# Reshaping a nanobody against a Dabb family protein

A long, positively charged arginine on a β-strand stands out in this site on a Dabb family protein from Oscillospiraceae. Nearby helices carry glutamates, lysines and a few hydrophobic side chains. The binder is a nanobody with three binding loops, CDR1 to CDR3. None of these binders has been made or tested, so all structures and binding effects are predictions.

Target: MIRHIVMWKLTDEAKNSNLQGFVADLQSKFKALIGLVDGLMEIELGLTYEASDYPLVLCCKFTSKEALEGYQVHPAHLAIKDCIKKNTSARIAADYEA

Starting nanobody: QVQLVESGGGLVQAGGSLRLSCVVSGSLFSTSIMGWYRQAPGKQRELVAAIMPSGRIYYVDSVKGRFTISKDNAKKTVYLQMNSLKPEDTADYFCNLDSRSNEGTDVWGQGTQVTVSS

This is the structural model for those sequences.
Amino acid sequence: MIRHIVMWKLTDEAKNSNLQGFVADLQSKFKALIGLVDGLMEIELGLTYEASDYPLVLCCKFTSKEALEGYQVHPAHLAIKDCIKKNTSARIAADYEA
Amino acid sequence: QVQLVESGGGLVQAGGSLRLSCVVSGSLFSTSIMGWYRQAPGKQRELVAAIMPSGRIYYVDSVKGRFTISKDNAKKTVYLQMNSLKPEDTADYFCNLDSRSNEGTDVWGQGTQVTVSS
Repeated sequence: MIRHIVMWKLTDEAKNSNLQGFVADLQSKFKALIGLVDGLMEIELGLTYEASDYPLVLCCKFTSKEALEGYQVHPAHLAIKDCIKKNTSARIAADYEA
Repeated sequence: QVQLVESGGGLVQAGGSLRLSCVVSGSLFSTSIMGWYRQAPGKQRELVAAIMPSGRIYYVDSVKGRFTISKDNAKKTVYLQMNSLKPEDTADYFCNLDSRSNEGTDVWGQGTQVTVSS
């Protein structure tokens, strides 16, 4: 099993506009990838409940490294990635076996 | 700094072939996802082919069996061999480097036009 964890800094505009609506829309889009992306078992997007430099957090579980690679180039994921890039200023990630 | 320079586009008759090249300057080539995207007039940019740092390759269904992505790590160059070209392959073709590092941002080339006449 592969865990894929991503955290983003938000732009000031994203923080100061309809942030909850933005996150809810992304949560729906990421959840829709279940059953669409082969080997994607779990996916969850959230905001940290305490202040953080990287408050937007994605947690994924994949059956294999190959499944994670397929996810990264899947058309439905690429569309979500474009939306995130418009609203974020930095990204960190960790991939590990568990 | 990372820069991408595409070449190899042009006008070709249906059934013909072209080879696109993308030369990458900088240190991120071997650790990044390298991709070819295309954008036809009035359409959104779409992924055509990608090669992972692992060497795993992805193609969109419409080009499978006709297009081949490859890379040369020594030359820091990614290629797209395009065979059996069709009019619907007409588009601007863009090279992309997707860094997976912290501060990870995409780097894009300026594009090269491919026009396939019927």

Numbering runs sequentially along each chain and follows no antibody scheme. Each variant is built on, and compared with, the best design so far, called the parent.

## Met52 to Phe, Tyr58 to Arg, Thr105 to Val

In CDR2, Met52 rests against target Glu69 and Val73, and Tyr58 against Val73. Thr105 in CDR3 has no lasting contact. The prediction for this trio is affinity-enhancing, and it becomes the parent.

Phe52 keeps both contacts, while Arg58 hydrogen-bonds to the backbone of target Glu66 and lies against Gly70. Val105 stays free. Binder Arg56 gains a salt bridge to Glu66, though Asp106 loses one to target Lys85. Added positive charge plausibly suits this acidic stretch of helix, but no single substitution can take the credit.

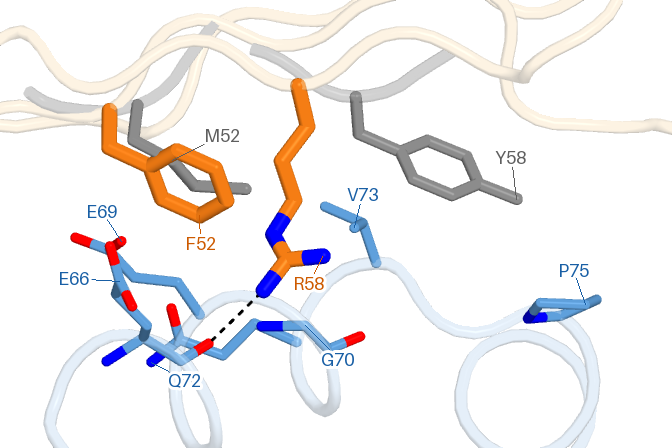
Tyr58 to Arg and Met52 to Phe near target Glu66, Glu69, Gly70 and Val73, with old side chains gray, new ones orange and target residues blue. Here and below, any dashes link polar atoms that lie close in one sampled model; the text goes by what most predictions agree on, which may be fewer bonds.

## Ser54 to Asp, Ser99 to Pro, Glu103 to Leu

Ser54 in CDR2 hydrogen-bonds to target Glu69, while Ser99 and Glu103 in CDR3 only graze target Arg91. Modelled against the target, this variant shows a large loss in affinity.

It has no reliable pose, so the cause is uncertain. Aspartate may repel Glu69, and proline may restrict the loop's shape.

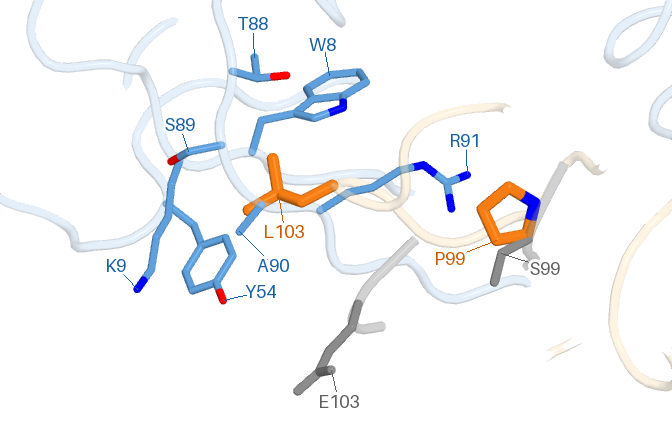
Glu103 to Leu and Ser99 to Pro, overlaid on the parent's pose near target Lys9, Ala90 and Arg91.

## Arg58 to Ser, Asn102 to Ser, Asp106 to Tyr

Arg58 touches target Glu66 and Gly70. In CDR3, Asn102 meets target Ile92 and the Ala93 backbone, and Asp106 forms a salt bridge with target Lys81, close to the like-charged Asp82. Together these substitutions are a predicted loss for binding.

Ser58 loses steady contact and Ser102 only brushes the strand. Tyr106 lies against target Leu78, Lys81 and Asp82 and hydrogen-bonds to Asp82, which apparently cannot offset the lost salt bridge and weaker contacts elsewhere.

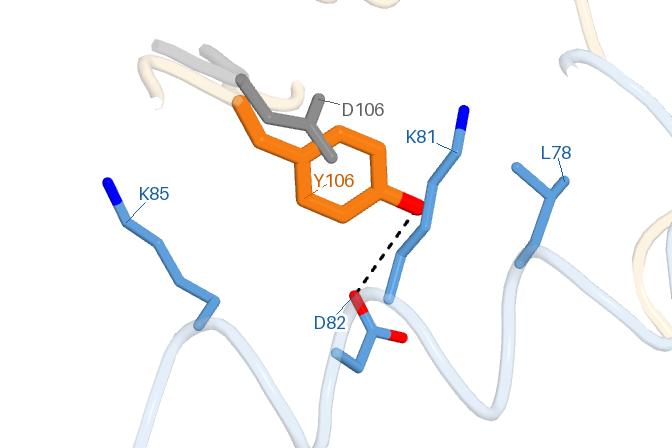
Asp106 to Tyr beside target Leu78, Lys81, Asp82 and Lys85.

## Ser54 to Asp, Arg56 to Met, Arg100 to Lys

Ser54 hydrogen-bonds to target Glu69, and Arg56 forms salt bridges with Glu66 and Glu69. Arg100 in CDR3 rests on target Gln72 and pairs with Asp95, near the like-charged Arg91. In a word, the prediction is worse.

Asp54 finds a salt bridge to target Lys65 but sits close to Glu69. Met56 keeps the packing without the charge, and Lys100 no longer pairs with Asp95. Making CDR2 more negative opposite two glutamates probably contributes.

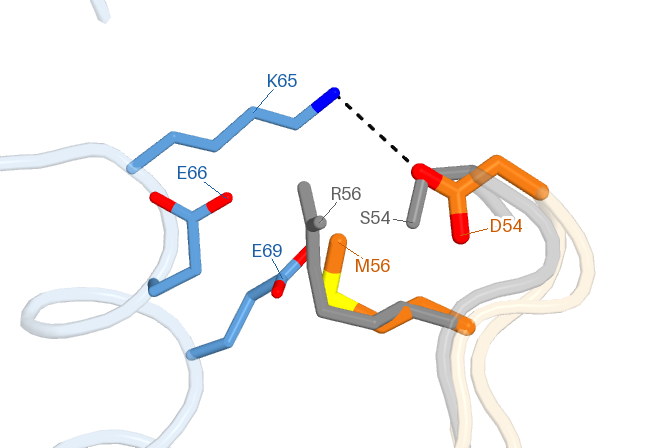
Arg56 to Met and Ser54 to Asp beside target Lys65, Glu66 and Glu69.

## Phe52 to Arg, Glu103 to Asp

Phe52 covers target Glu69 and Val73, and Glu103 just reaches target Arg91. This pair is predicted to be strongly affinity-reducing.

No dependable pose emerges. Arginine might complement Glu69, but its charge would be a poor cover for the hydrophobic Val73. The shorter acid at position 103 could also matter.

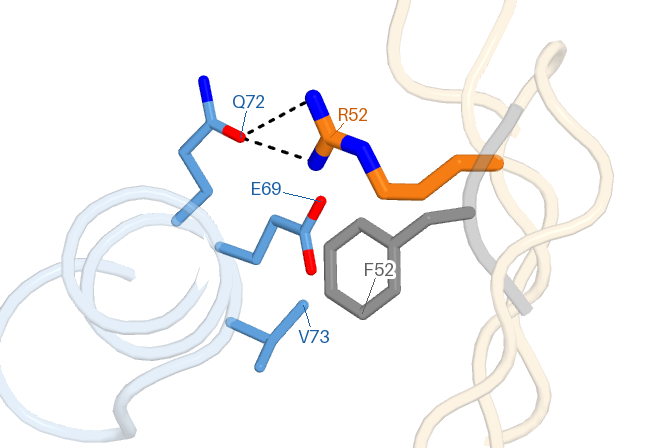
Phe52 to Arg with target Glu69, Gln72 and Val73.

## Ile33 to Val, Ser54 to Ala, Arg56 to Lys

Ile33 in CDR1 leans on target Gln72, Ser54 hydrogen-bonds to target Glu69, and Arg56 bridges Glu66 and Glu69. Set against the target, the variant shows a computed loss in affinity.

Val33 makes only glancing contact, Ala54 has no hydroxyl to offer, and Lys56 pairs with Glu69 alone. Binder Phe52 also slips off Val73. Each substitution looks conservative, but their small costs seem to add up.

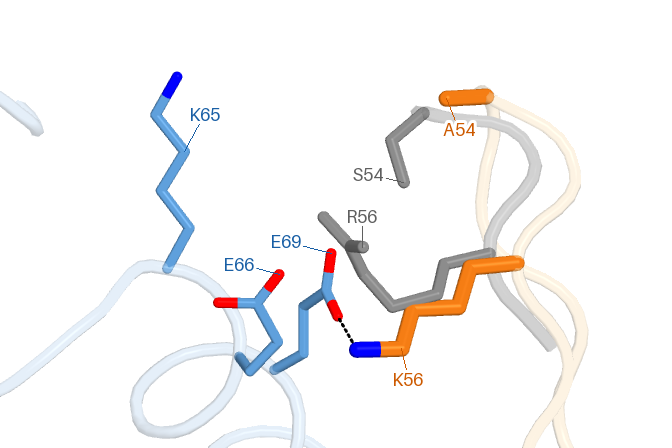
Arg56 to Lys and Ser54 to Ala near target Lys65, Glu66 and Glu69.

## Asn102 to Gly

Asn102 sits against target Ile92 and hydrogen-bonds to the Ala93 backbone. Substituting glycine is a predicted gain for binding, and this variant becomes the parent.

Gly102 hardly touches Ile92, but its neighbours engage target Arg91. Binder Asp98 gains a salt bridge to it, and Ser99 and Val105 gain hydrogen bonds involving the backbone. Glycine allows backbone angles that other residues resist, so it may let CDR3 settle along the strand.

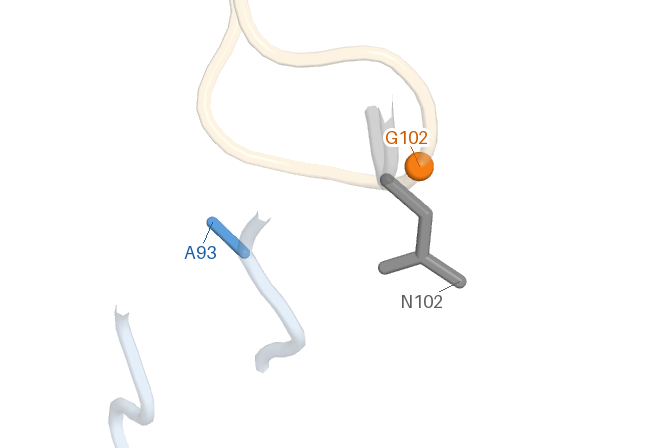
Asn102 to Gly near target Ala93, with the old binder overlaid on the new pose.

## Glu103 to Gly

In this parent, Glu103 has no persistent contact with the target. The one-word prediction for replacing it is worse.

Gly103 skims target Arg91 and Ile92, and binder Val105 loses its hydrogen bond to Arg91. Three consecutive glycines may leave the loop too loose.

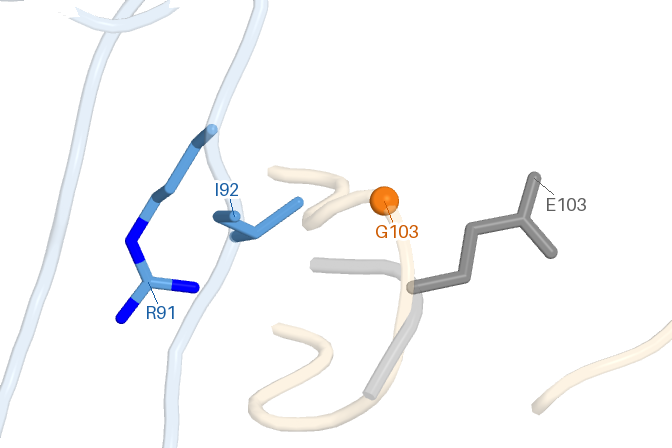
Glu103 to Gly beside target Arg91 and Ile92.

## Arg58 to Asn

Here Arg58 lies against target Gly70. The computed effect of asparagine is affinity-reducing.

Asn58 only brushes Gly70 and Val73. Because this substitution stands alone, it shows that the position matters, probably through arginine's reach and its charge near the target's glutamates.

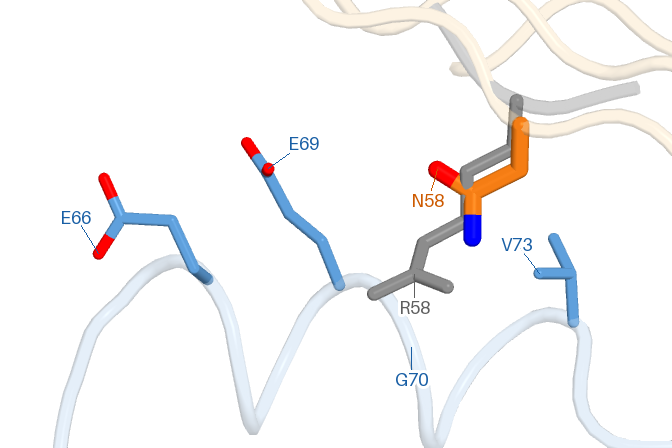
Arg58 to Asn near target Glu66, Glu69, Gly70 and Val73.

## Phe52 to Met, Arg58 to Tyr

These substitutions restore the starting CDR2, replacing Phe52 on target Glu69 and Val73 and Arg58 on target Gly70. Modelled with the target, the variant loses affinity.

Met52 keeps the same partners, and Tyr58 spreads over Glu69, Gly70 and Val73. Broader contact does not explain the loss, though the missing positive charge might. The result supports Phe52 and Arg58 as a pair.

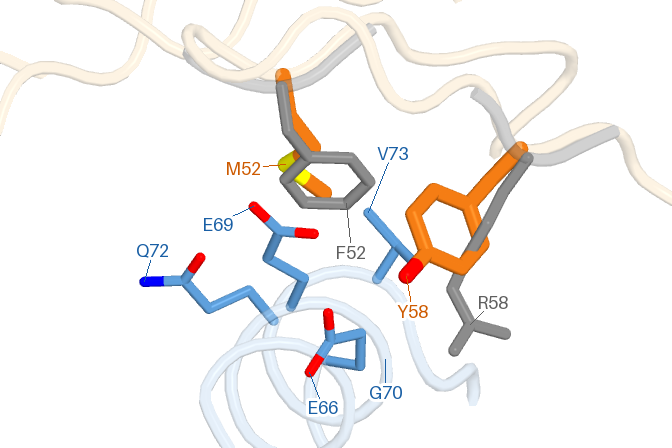
Arg58 to Tyr and Phe52 to Met beside target Glu69, Gly70 and Val73.

## Arg58 to Phe, Gly102 to Asn

Arg58 rests on target Gly70, and Gly102 lightly touches target Ile92. The combination is an expected loss for binding.

Phe58 meets target Val73, and Asn102 recovers its contacts with Ile92 and Ala93. However, binder Arg56 loses its salt bridge to Glu66, and both Asp98 and Gly104 lose their bonds to target Arg91. Asparagine again seems to hold its own contacts at the loop's expense.

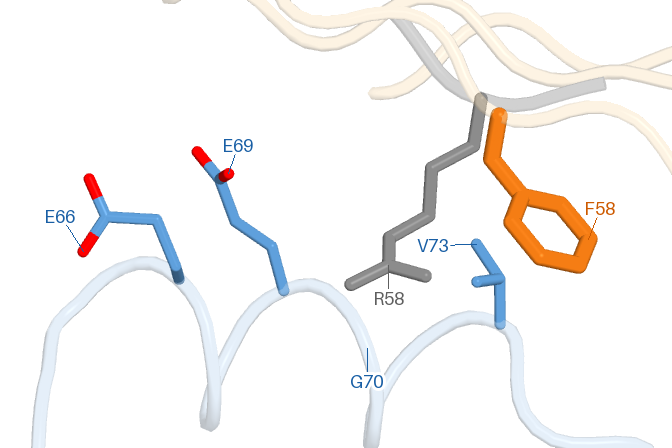
Arg58 to Phe near target Glu66, Glu69, Gly70 and Val73.

## Asp98 to Arg, Arg100 to Gln

Asp98 in CDR3 forms salt bridges with target Lys81 and Arg91. Arg100 loosely touches several target residues, including Gln72 and Asp95. Summed up briefly, the prediction is far worse.

Arg98 hydrogen-bonds to the Gln72 backbone but brings positive charge close to Lys81, and Gln100 makes only faint contact. Binder Ser99 and Val105 lose their bonds to Arg91. Charge reversal at position 98 is the likeliest cause, although it is not isolated.

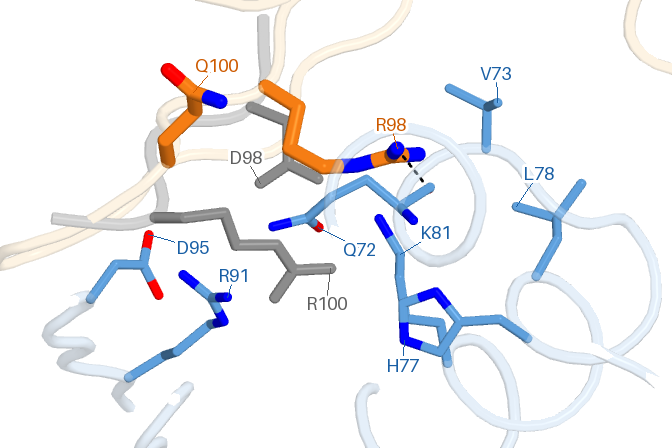
Asp98 to Arg and Arg100 to Gln among target Gln72, Lys81, Arg91 and Asp95.

## Gly102 to Phe

Gly102 makes only light contact with target Ile92. Phenylalanine here is predicted to be affinity-reducing.

The ring merely grazes target Arg91. Binder Arg100 regains contact with target Gln72, but Val105 loses its hydrogen bond to Arg91. As with asparagine, a side chain here seems to disturb the loop's fit.

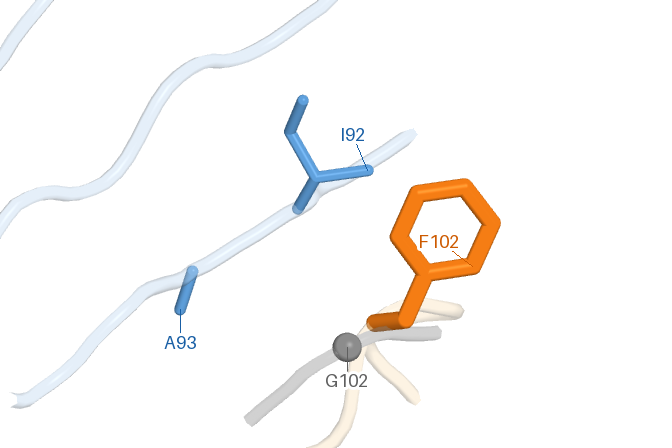
Gly102 to Phe near target Ile92 and Ala93.

## Gly104 to Arg

Gly104 in CDR3 makes a backbone-to-backbone hydrogen bond with target Arg91. With arginine in its place, the variant shows a modelled loss in affinity.

Arg104 finds no steady partner, and Val105 also loses its bond to Arg91. Glycine probably permits the close backbone approach, and added positive charge is unlikely to suit Arg91.

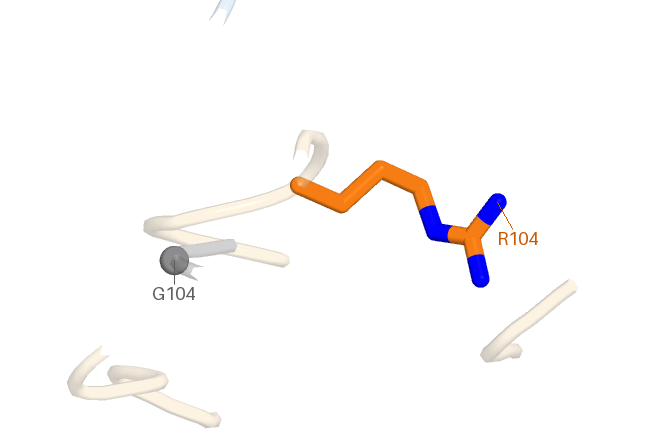
Gly104 to Arg, with the old binder overlaid on the new pose and no target residue close enough to draw.

## Arg56 to Lys, Gly104 to Asp, Asp106 to Glu

Arg56 pairs with target Glu66 and Glu69, and Gly104 bonds to the target Arg91 backbone. Asp106 has a salt bridge to target Lys81 and a backbone hydrogen bond to Lys85. This set is a large predicted loss for binding.

Without a trustworthy pose, no contacts can explain it. Losing Gly104 is one suspect, since arginine there also fares poorly.

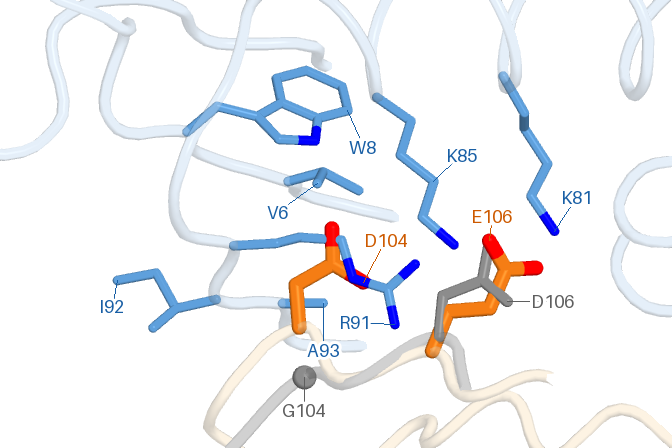
Asp106 to Glu and Gly104 to Asp, overlaid on the parent's pose near target Lys81, Lys85 and Arg91.

## Arg100 to Gln, Ser101 to Leu

Arg100 brushes target His4, Gln72, Arg91, Ala93 and Asp95, while Ser101 has no steady contact. In one word, the prediction is better, and this variant becomes the parent.

Gln100 settles against Ala93 and hydrogen-bonds to Asp95. Leu101 stays free, but binder Glu103 now meets target Ala90 and pairs its backbone with that of Arg91. A neutral amide may fit beside Arg91 more easily than a positive charge. Gln100 does not rescue the earlier Arg98 variant, however, and Leu101 may contribute by shaping the loop.

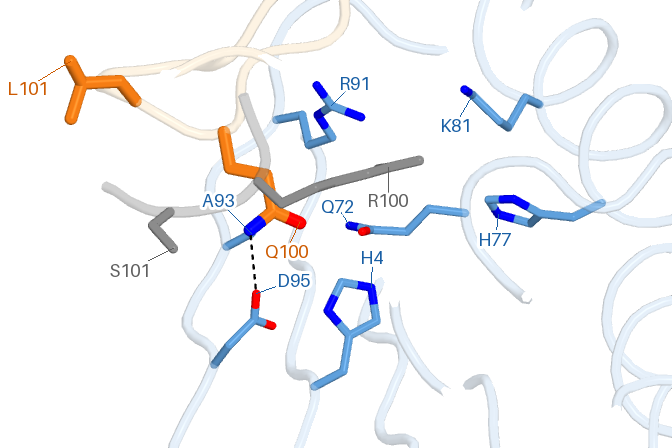
Arg100 to Gln and Ser101 to Leu near target Arg91, Ala93 and Asp95.

## Arg58 to Leu, Ser99 to Gly, Asp106 to Glu

Arg58 touches target Gly70 and the Glu66 backbone, Ser99 hydrogen-bonds to target Arg91, and Asp106 engages target Lys81 and Lys85. The prediction for these three is strongly affinity-reducing.

Glu106 forms salt bridges with both lysines, but Leu58 and Gly99 are left with glancing contacts. Binder Asp98 loses Arg91, and Gln100 loses Ala93 and Asp95. The extra salt bridge apparently cannot compensate for loosening both loops.

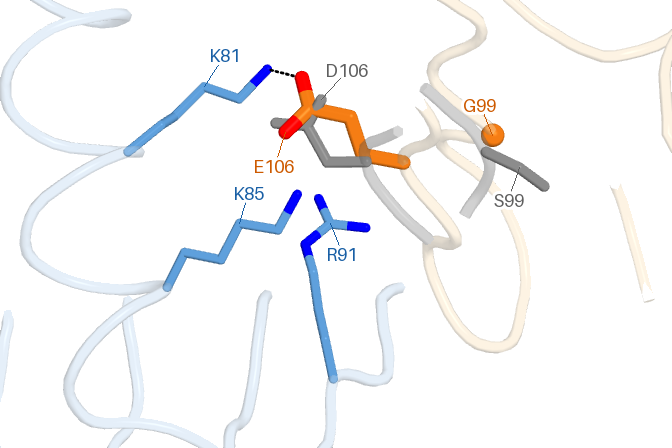
Asp106 to Glu and Ser99 to Gly beside target Lys81, Lys85 and Arg91.

## The final design

The best design overall carries Met52 to Phe, Tyr58 to Arg, Arg100 to Gln, Ser101 to Leu, Asn102 to Gly and Thr105 to Val. It is predicted to bind far better than the start, with moderate confidence in its interface.

Final nanobody: QVQLVESGGGLVQAGGSLRLSCVVSGSLFSTSIMGWYRQAPGKQRELVAAIFPSGRIRYVDSVKGRFTISKDNAKKTVYLQMNSLKPEDTADYFCNLDSQLGEGVDVWGQGTQVTVSS

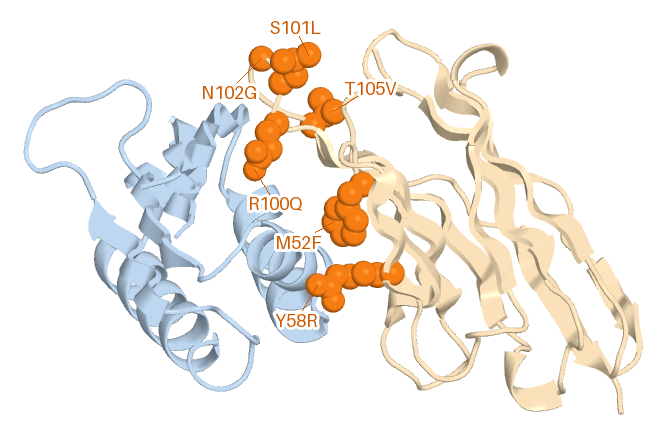
The final complex, with the target pale blue, the binder pale orange and side chains that differ from the start shown as orange spheres.

## What this target wants

Opposite target Glu66 and Glu69, the predictions favor a positive CDR2, with Arg56, Arg58 and a small hydrogen-bonding Ser54. Hydrophobic side chains cover the neighbouring surface: binder Phe52 and framework Leu47 on target Val73, Ile33 on Gln72, and framework Tyr37 on Leu78.

Opposite target Lys81, Lys85 and Arg91, they favor aspartates at binder positions 98 and 106. Glycines at 102 and 104 appear to let CDR3 lie along the strand, where Ser99, Glu103 and Gly104 hydrogen-bond to Arg91. Binder Glu103 also reaches target Lys9 and Tyr54, and Gln100, accompanied by Leu101, supplies a neutral partner for target Asp95.

The predictions argue against replacing Arg58, adding bulk at 102 or 104, or placing another glycine at 103. On the weaker evidence of combined substitutions, they also disfavor an acid at 54 and a positive charge at 52 or 98.